# Building a binder for a flavin reductase-like protein

## The site and the starting design

A phenylalanine on a loop is the landmark of this site: a large, flat, greasy side chain with a glycine-bearing strand close by. The protein is a bacterial flavin reductase-like domain, and the design set against it is a small helical protein of 92 residues.

Target, flavin reductase-like domain-containing protein: MARFPAGVTIVTTRSAGGTLHGFTASSFSALSLDPPLVLVCLDQGADCFPAFTAAERFVVNIATPAHAKLAMRFATKGEDKFAHGSFESDEGGHPILPDAAAVIRCELEQAIPGGDHVILIGRVHDARVGSGKPVMWYRGDFLHLGQSVT

Starting binder: GRYLSLIEFAEFQMAIYRLIFSAFRTNSSLRRRLSERDLERLEFLYNAQSGNLTEALRAARDGDDAGFEKRLREIVAAIEEAAAIFERAAQQ

The phenylalanine is F28. Around it lie G7, I62 and the loop residue L33, and beyond them a strand through D126 and V129 and another through M136. Much of the surface is greasy, but D126, R128 and K133 add charge. The binder covers it mostly with helix 1, with helix 4 reaching the V129 side. All structures here are models, and every effect on binding is a computed estimate of interface quality, not a laboratory result.

Each mutant below is built on the baseline, meaning the best design so far.

## Helix 1 over P134, G7 and F28

The first mutant is Q13T, in helix 1. It is worth a look, because it is predicted to improve binding to the target. Q13 only grazes the target's P134, and T13 does the same. The binder's F9 meanwhile loses its contact with V135. Nothing in these contacts accounts for the gain, so the cause stays open. T13 joins the baseline.

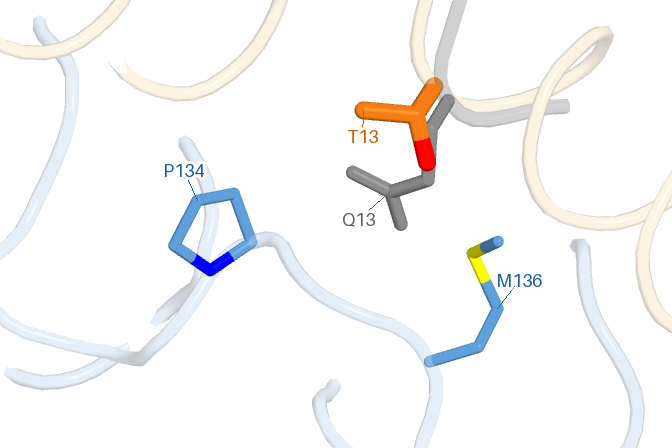
Q13T in close-up, with the target's P134 and M136; the old side chain is gray, the new one orange and the target's residues blue. These views use one predicted model apiece and draw its polar contacts as dashes; a bond that most other predictions lack is treated as absent in the text.

Next is F12M/L30R, one edit in helix 1 and one in helix 2. Against the baseline, it is predicted to leave the binder a much poorer one. F12 had been lying against G7, F28 and I62, while L30 touched D126. With both edits in place, the model no longer settles on a reliable placement, so there are no new contacts to read. Arginine's charge should suit D126, which makes the failure hard to pin on either edit. The baseline is unchanged.

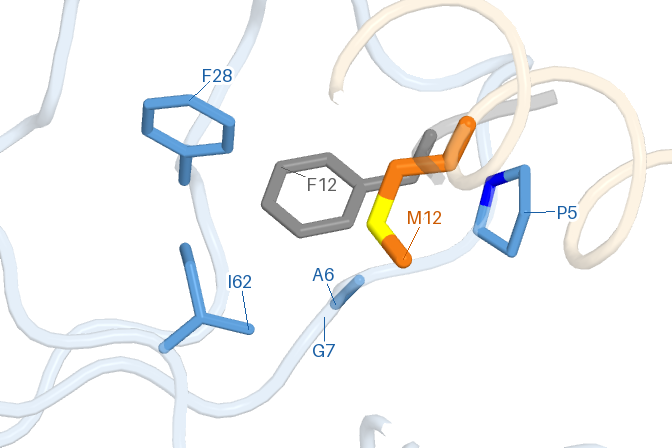
F12M in close-up, with the target's P5, A6, G7, F28 and I62.

F12Q changes the same helix 1 position on its own. As a result, predicted affinity toward the target is neither gained nor lost. Q12 gives up the greasy contacts with G7, F28 and I62, and its side chain hydrogen-bonds to the backbone of G7 instead. Nearby, the binder's S5 picks up P5 and Y138 and F9 picks up G7, while I16 loses I62 and R33 loses its salt bridge with D126. The new polar contact may roughly pay for the lost packing. F12 stays in the baseline.

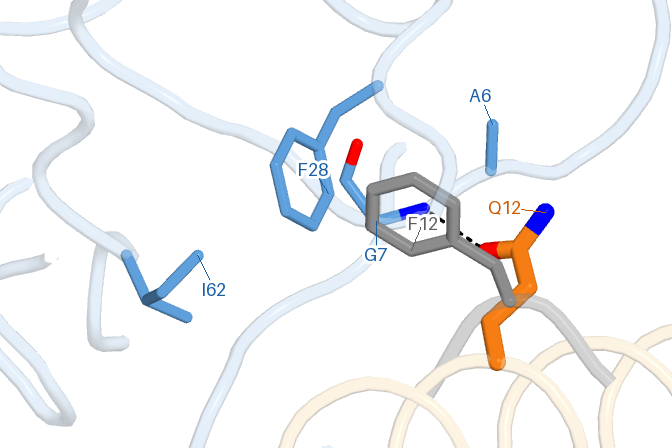
F12Q in close-up, with the target's A6, G7, F28 and I62.

## From L33 and M136 to the R128 edge

F9Q/L19Q/S22T puts three edits along helix 1. It seems that this variant binds the target far less strongly than the baseline, by prediction. Before the edits, F9 sits on M136, L19 fills a greasy patch made by A30, P36 and V124, and S22 both touches L33 and hydrogen-bonds to its backbone. Afterward the model offers no dependable placement. Two of the edits swap greasy side chains for polar ones on a greasy surface, a likely problem, though the three can't be separated. The baseline stands.

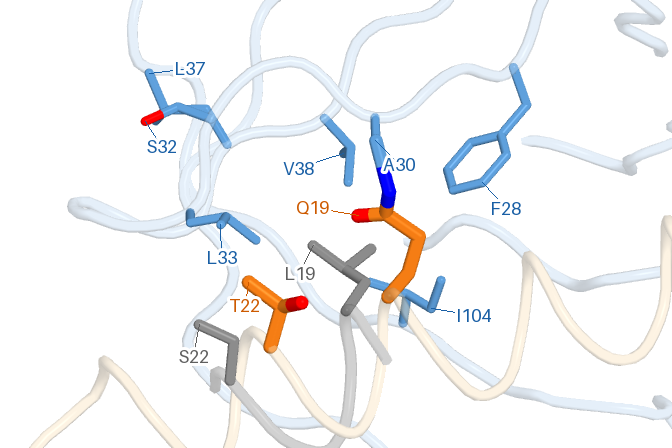
L19Q and S22T in close-up, with the target's F28, A30, S32, L33, L37, V38 and I104.

F9M/A23V/A90Q makes two edits in helix 1 and one in helix 4. For this variant, predicted target affinity versus the baseline is higher. M9 keeps the contact with M136. V23 holds on to P36 and V124 and adds D126 and A127, while Q90, where alanine only brushed R128, now lies against R128 and V129 and hydrogen-bonds to the backbone of V129. L19 also gains I104. Against that, L30 and R33 both lose D126. The larger side chains at 23 and 90 plausibly help by covering more surface, but the trio shares the credit. All three edits enter the baseline.

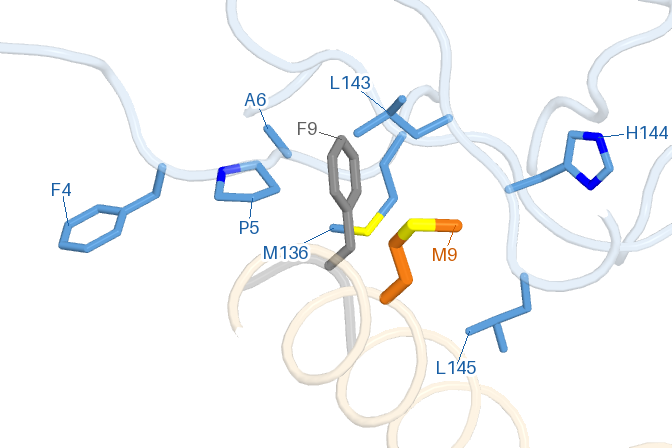
F9M in close-up, with the target's F4, P5, A6, M136, L143, H144 and L145.

R18M/R73E/Q90R touches helix 1 once and helix 4 twice. It is worth a look, because it is predicted to impair binding to the target. M18 still packs against L33, as R18 did, and position 73 has no lasting contact either way. At position 90, the hydrogen bond to V129 disappears and an arginine now sits close to the target's R128. Two positive charges side by side should repel, a fair suspect in a mutant with three edits. None is carried forward.

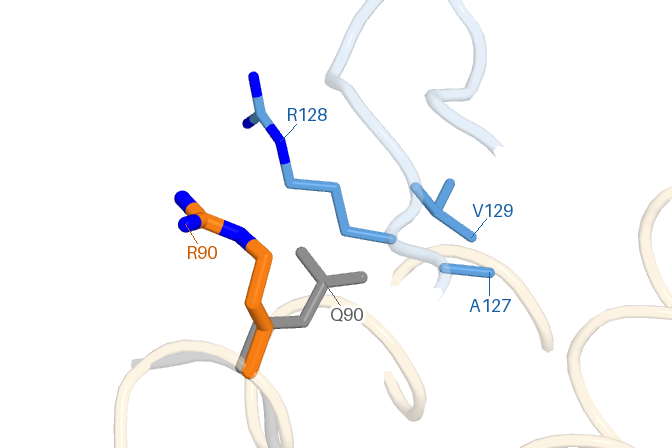
Q90R in close-up, with the target's A127, R128 and V129.

## The start of helix 1, near P5, F142 and L145

S5Y/E8Y places two tyrosines early in helix 1. Against the baseline, it is predicted to leave the binder a much poorer one. Neither S5 nor E8 has a lasting contact to begin with. Y5 gains plenty: it packs against M136, L143, H144 and L145 and hydrogen-bonds to the backbone of H144 and L145, while Y8 meets P5. But the whole binder shifts, and Q90 loses V129 entirely. Two bulky rings may simply push the helix out of its place. The baseline keeps S5 and E8.

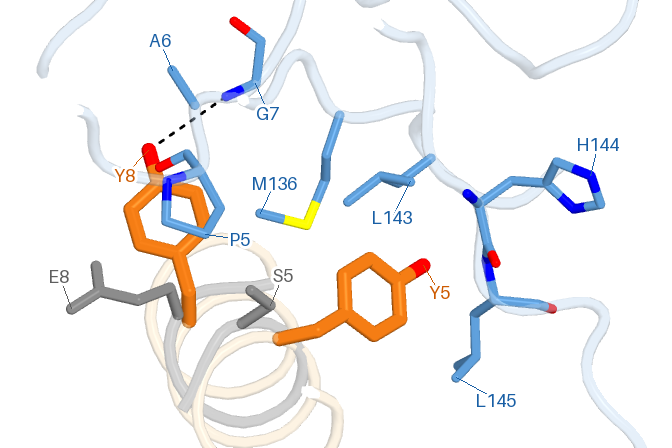
S5Y and E8Y in close-up, with the target's P5, A6, G7, M136, L143, H144 and L145.

A10V/R18M makes two edits in helix 1. As a result, predicted affinity toward the target is neither gained nor lost. V10 just grazes F142, which A10 did not reach, and the binder's L6 now packs there too. M18 replaces R18 against L33 without losing the contact. Both arginine's long carbon chain and methionine can lie on a leucine, which may be why this swap costs little here. The baseline remains as it was.

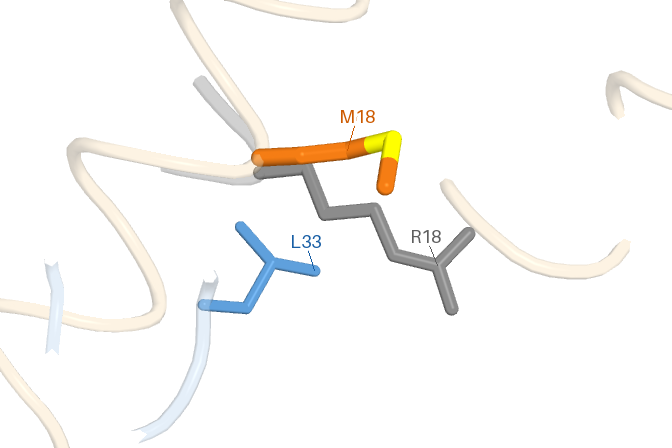
R18M in close-up, with the target's L33.

L6F/T13S/T26I spreads three edits along helix 1. It seems that this variant binds the target about as strongly as the baseline, by prediction. F6 packs against F142 and L145, where L6 only brushed L145, and I26 makes fuller contact with P36. S13, however, slips back to a light touch on P134 and V135. The added greasy contact and the weakened one may offset each other. The baseline carries on without these edits.

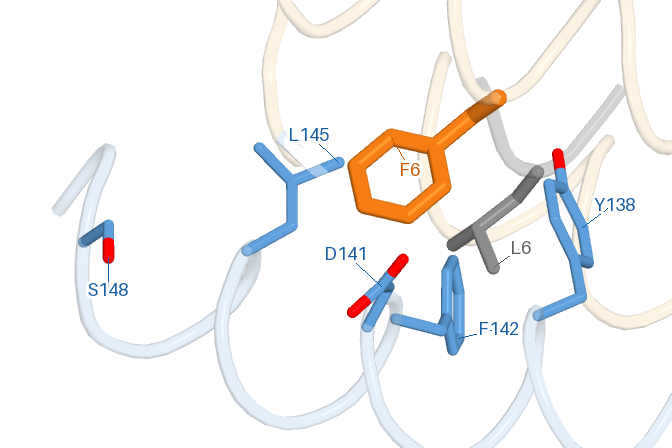
L6F in close-up, with the target's Y138, D141, F142, L145 and S148.

## The middle and far end of helix 1

F12Y/D62R pairs an edit in helix 1 with one in helix 3. For this variant, predicted target affinity versus the baseline is higher. Y12 keeps G7 and F28, drops I62, and takes up P134 and M136; I16 also reaches P134. Position 62 has no lasting contact before or after. Tyrosine keeps the aromatic ring while adding size and a polar tip, which may suit this mixed patch, though D62R can't be ruled out as a contributor. Both edits join the baseline.

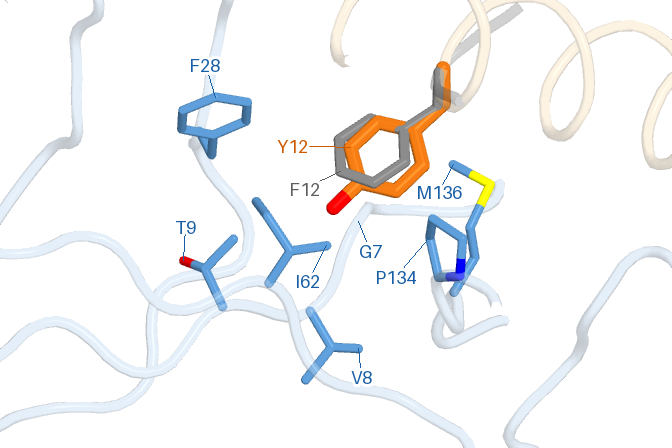
F12Y in close-up, with the target's G7, V8, T9, F28, I62, P134 and M136.

S22A/G51E edits helix 1 and helix 3. It is worth a look, because it isn't predicted to move binding to the target. S22 both packs against L33 and hydrogen-bonds to its backbone; A22 keeps only the packing. T26 gains contact with P36, and E51 stays clear of the target, as G51 did. The lost hydrogen bond seems to matter little, unless the other changes hide its cost. S22 and G51 stay.

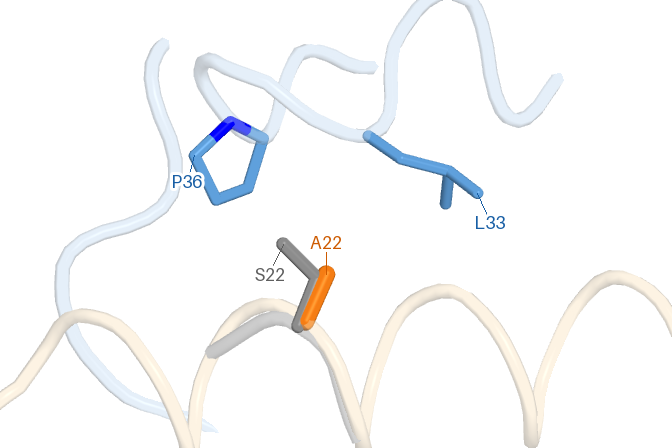
S22A in close-up, with the target's L33 and P36.

F24L is a single edit near the end of helix 1. Against the baseline, it is predicted to leave the binder a poorer one. Both F24 and L24 only skim A127, so the direct contact hardly changes. What goes missing is nearby: the binder's N27 no longer hydrogen-bonds to the backbone of H125. The smaller side chain may support that turn less well. The baseline keeps F24.

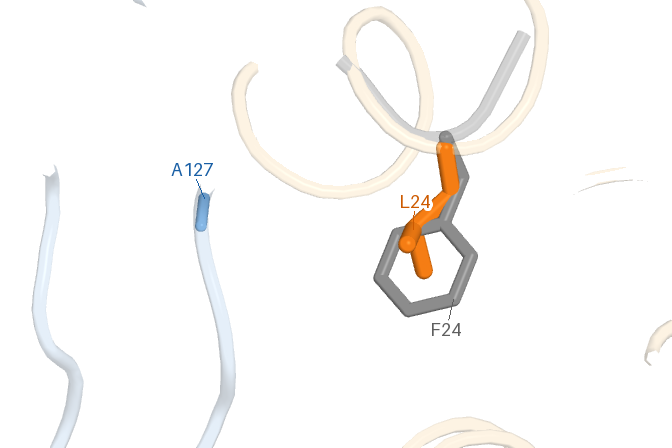
F24L in close-up, with the target's A127.

## The D126, V129 and A30 patches

L30A trims a side chain in helix 2. As a result, predicted affinity toward the target is lost. L30 makes only light contact with D126 and A127, and A30 makes none that lasts. M9 gains V135, but L6 loses S148 and I16 loses P134. With less greasy bulk at position 30, helix 1 may be held less well. L30 remains in the baseline.

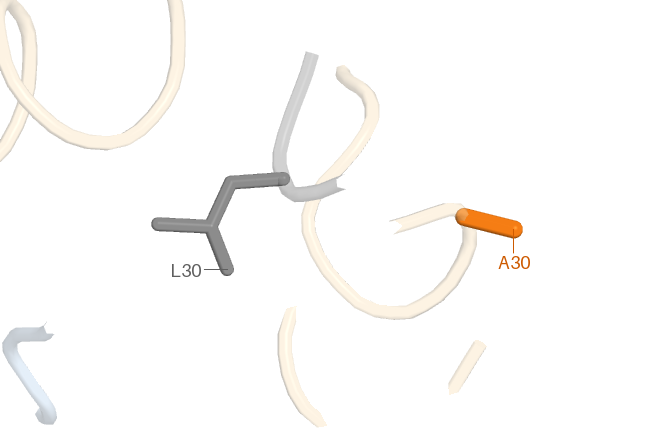
L30A in close-up, with the old binder laid onto the new pose and no target residue near enough to be drawn.

I20V/E87L makes one edit in helix 1 and one in helix 4. It seems that this variant binds the target more strongly than the baseline, by prediction. V20 keeps the contacts of I20 with A127 and V129. L87 packs against V129 and G130, where E87 merely brushed V129, G130 and S131. The cost is E80's salt bridge with K133 and Q90's packing on V129. A greasy side chain probably suits V129 better than a charged one, but the two edits aren't tested apart. Both enter the baseline.

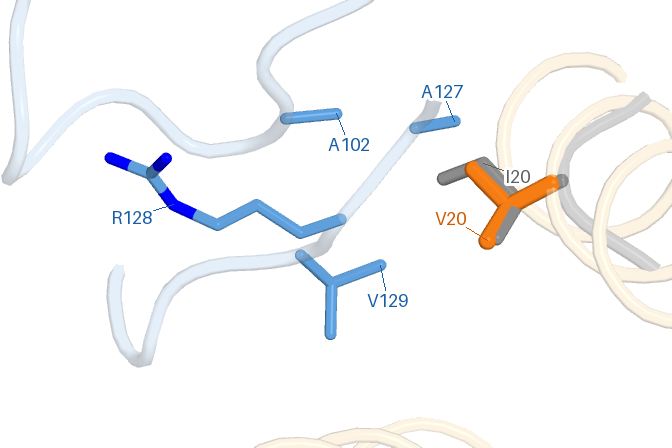
I20V in close-up, with the target's A102, A127, R128 and V129.

L19R/L30V edits helix 1 and helix 2. For this variant, predicted target affinity versus the baseline is far lower. L19 nestles among A30, L33, P36, V38 and I104. R19 keeps only A30 and L33, and its new hydrogen bond to the backbone of S32 evidently doesn't make up the difference. V30 also loses the light touches on D126 and A127, though E80 regains K133. A charged side chain is a poor match for so greasy a pocket, which may explain much of the drop. The baseline holds.

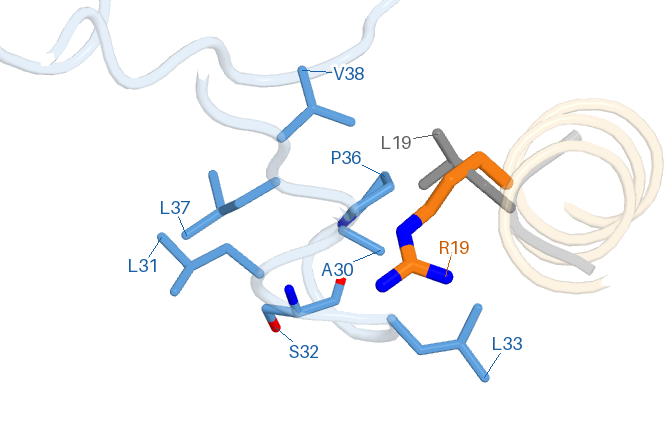
L19R in close-up, with the target's A30, L31, S32, L33, P36, L37 and V38.

## Helix 4 beside M136 and V129

Y17F/R18K/L72Y makes two edits in helix 1 and one in helix 4. It is worth a look, because it is predicted to impair binding to the target. F17 still packs on V129 and K18 on L33. Y72 goes from a light touch on L145 to packing on M136 and hydrogen-bonding to its backbone, while L6 loses S148. The listed contacts don't explain the loss. The baseline is kept.

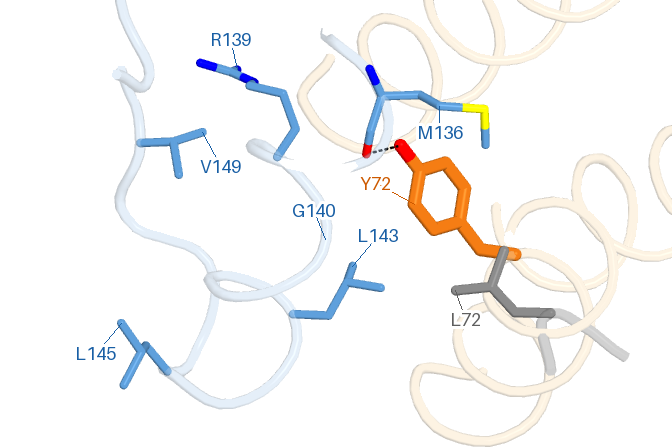
L72Y in close-up, with the target's M136, R139, G140, L143, L145 and V149.

A83L enlarges a small residue in helix 4. Against the baseline, it is predicted to leave the binder a much poorer one. A83 only skims V129, and with L83 the model finds no trustworthy placement. The extra bulk may not fit between the helix and its surroundings. A83 stays.

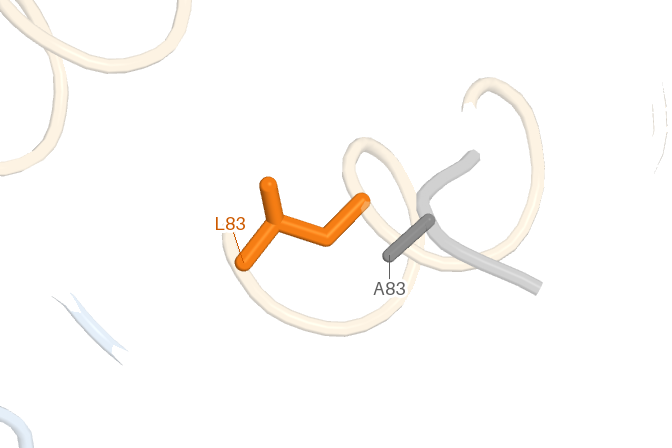
A83L in close-up, with no target residue near enough to be drawn.

The overall best is therefore the I20V/E87L mutant, which also carries Q13T, F9M, A23V, A90Q, F12Y and D62R. It is predicted to bind far better than the starting design, with a confidently modelled interface.

Final binder: GRYLSLIEMAEYTMAIYRLVFSVFRTNSSLRRRLSERDLERLEFLYNAQSGNLTEALRAARRGDDAGFEKRLREIVAAIEEAAAIFLRAQQQ

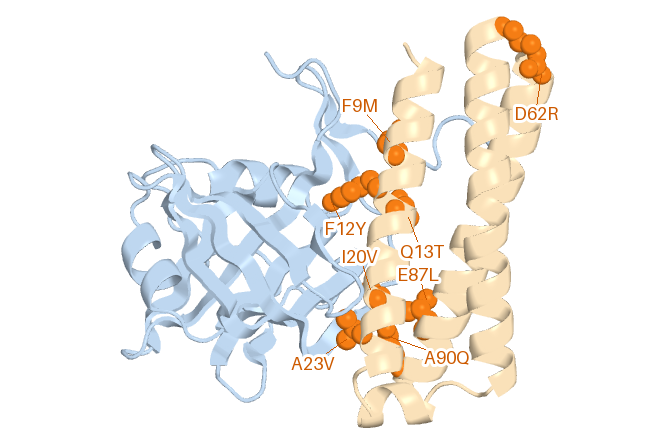
The whole final complex, with the target pale blue, the binder pale orange, and the side chains that differ from the start as orange spheres.

## What this target wants from a binder

The predictions favor a greasy helix 1 laid across the site. Position 19 carries its center and calls for leucine among A30, L33, P36, V38 and I104; glutamine and arginine there both appear in much poorer mutants, though never alone. Valine at 23 and 20 suits the neighboring A127 surface, in mutants where other edits share the credit.

Position 12, over G7 and F28, favors an aromatic side chain, with tyrosine in the best design. Glutamine alone is predicted to do about as well as phenylalanine, so a polar group is tolerated there. Position 18 needs length to lie along L33, and methionine can probably stand in for arginine. At 22, the hydrogen bond to L33 looks dispensable.

On helix 4, leucine at 87 and glutamine at 90 cover V129 and its neighbors. A positive charge at 90 is best avoided beside R128, though that advice rests on a mutant with several edits.

Some positions matter despite light contact. Single edits favor keeping F24, L30 and A83: trimming the first two is predicted to hurt, and enlarging the third to hurt badly. Paired tyrosines at 5 and 8 are also a warning, since they add contacts yet shift the binder. For this target, the predictions favor filling the greasy patches without disturbing how the helices sit.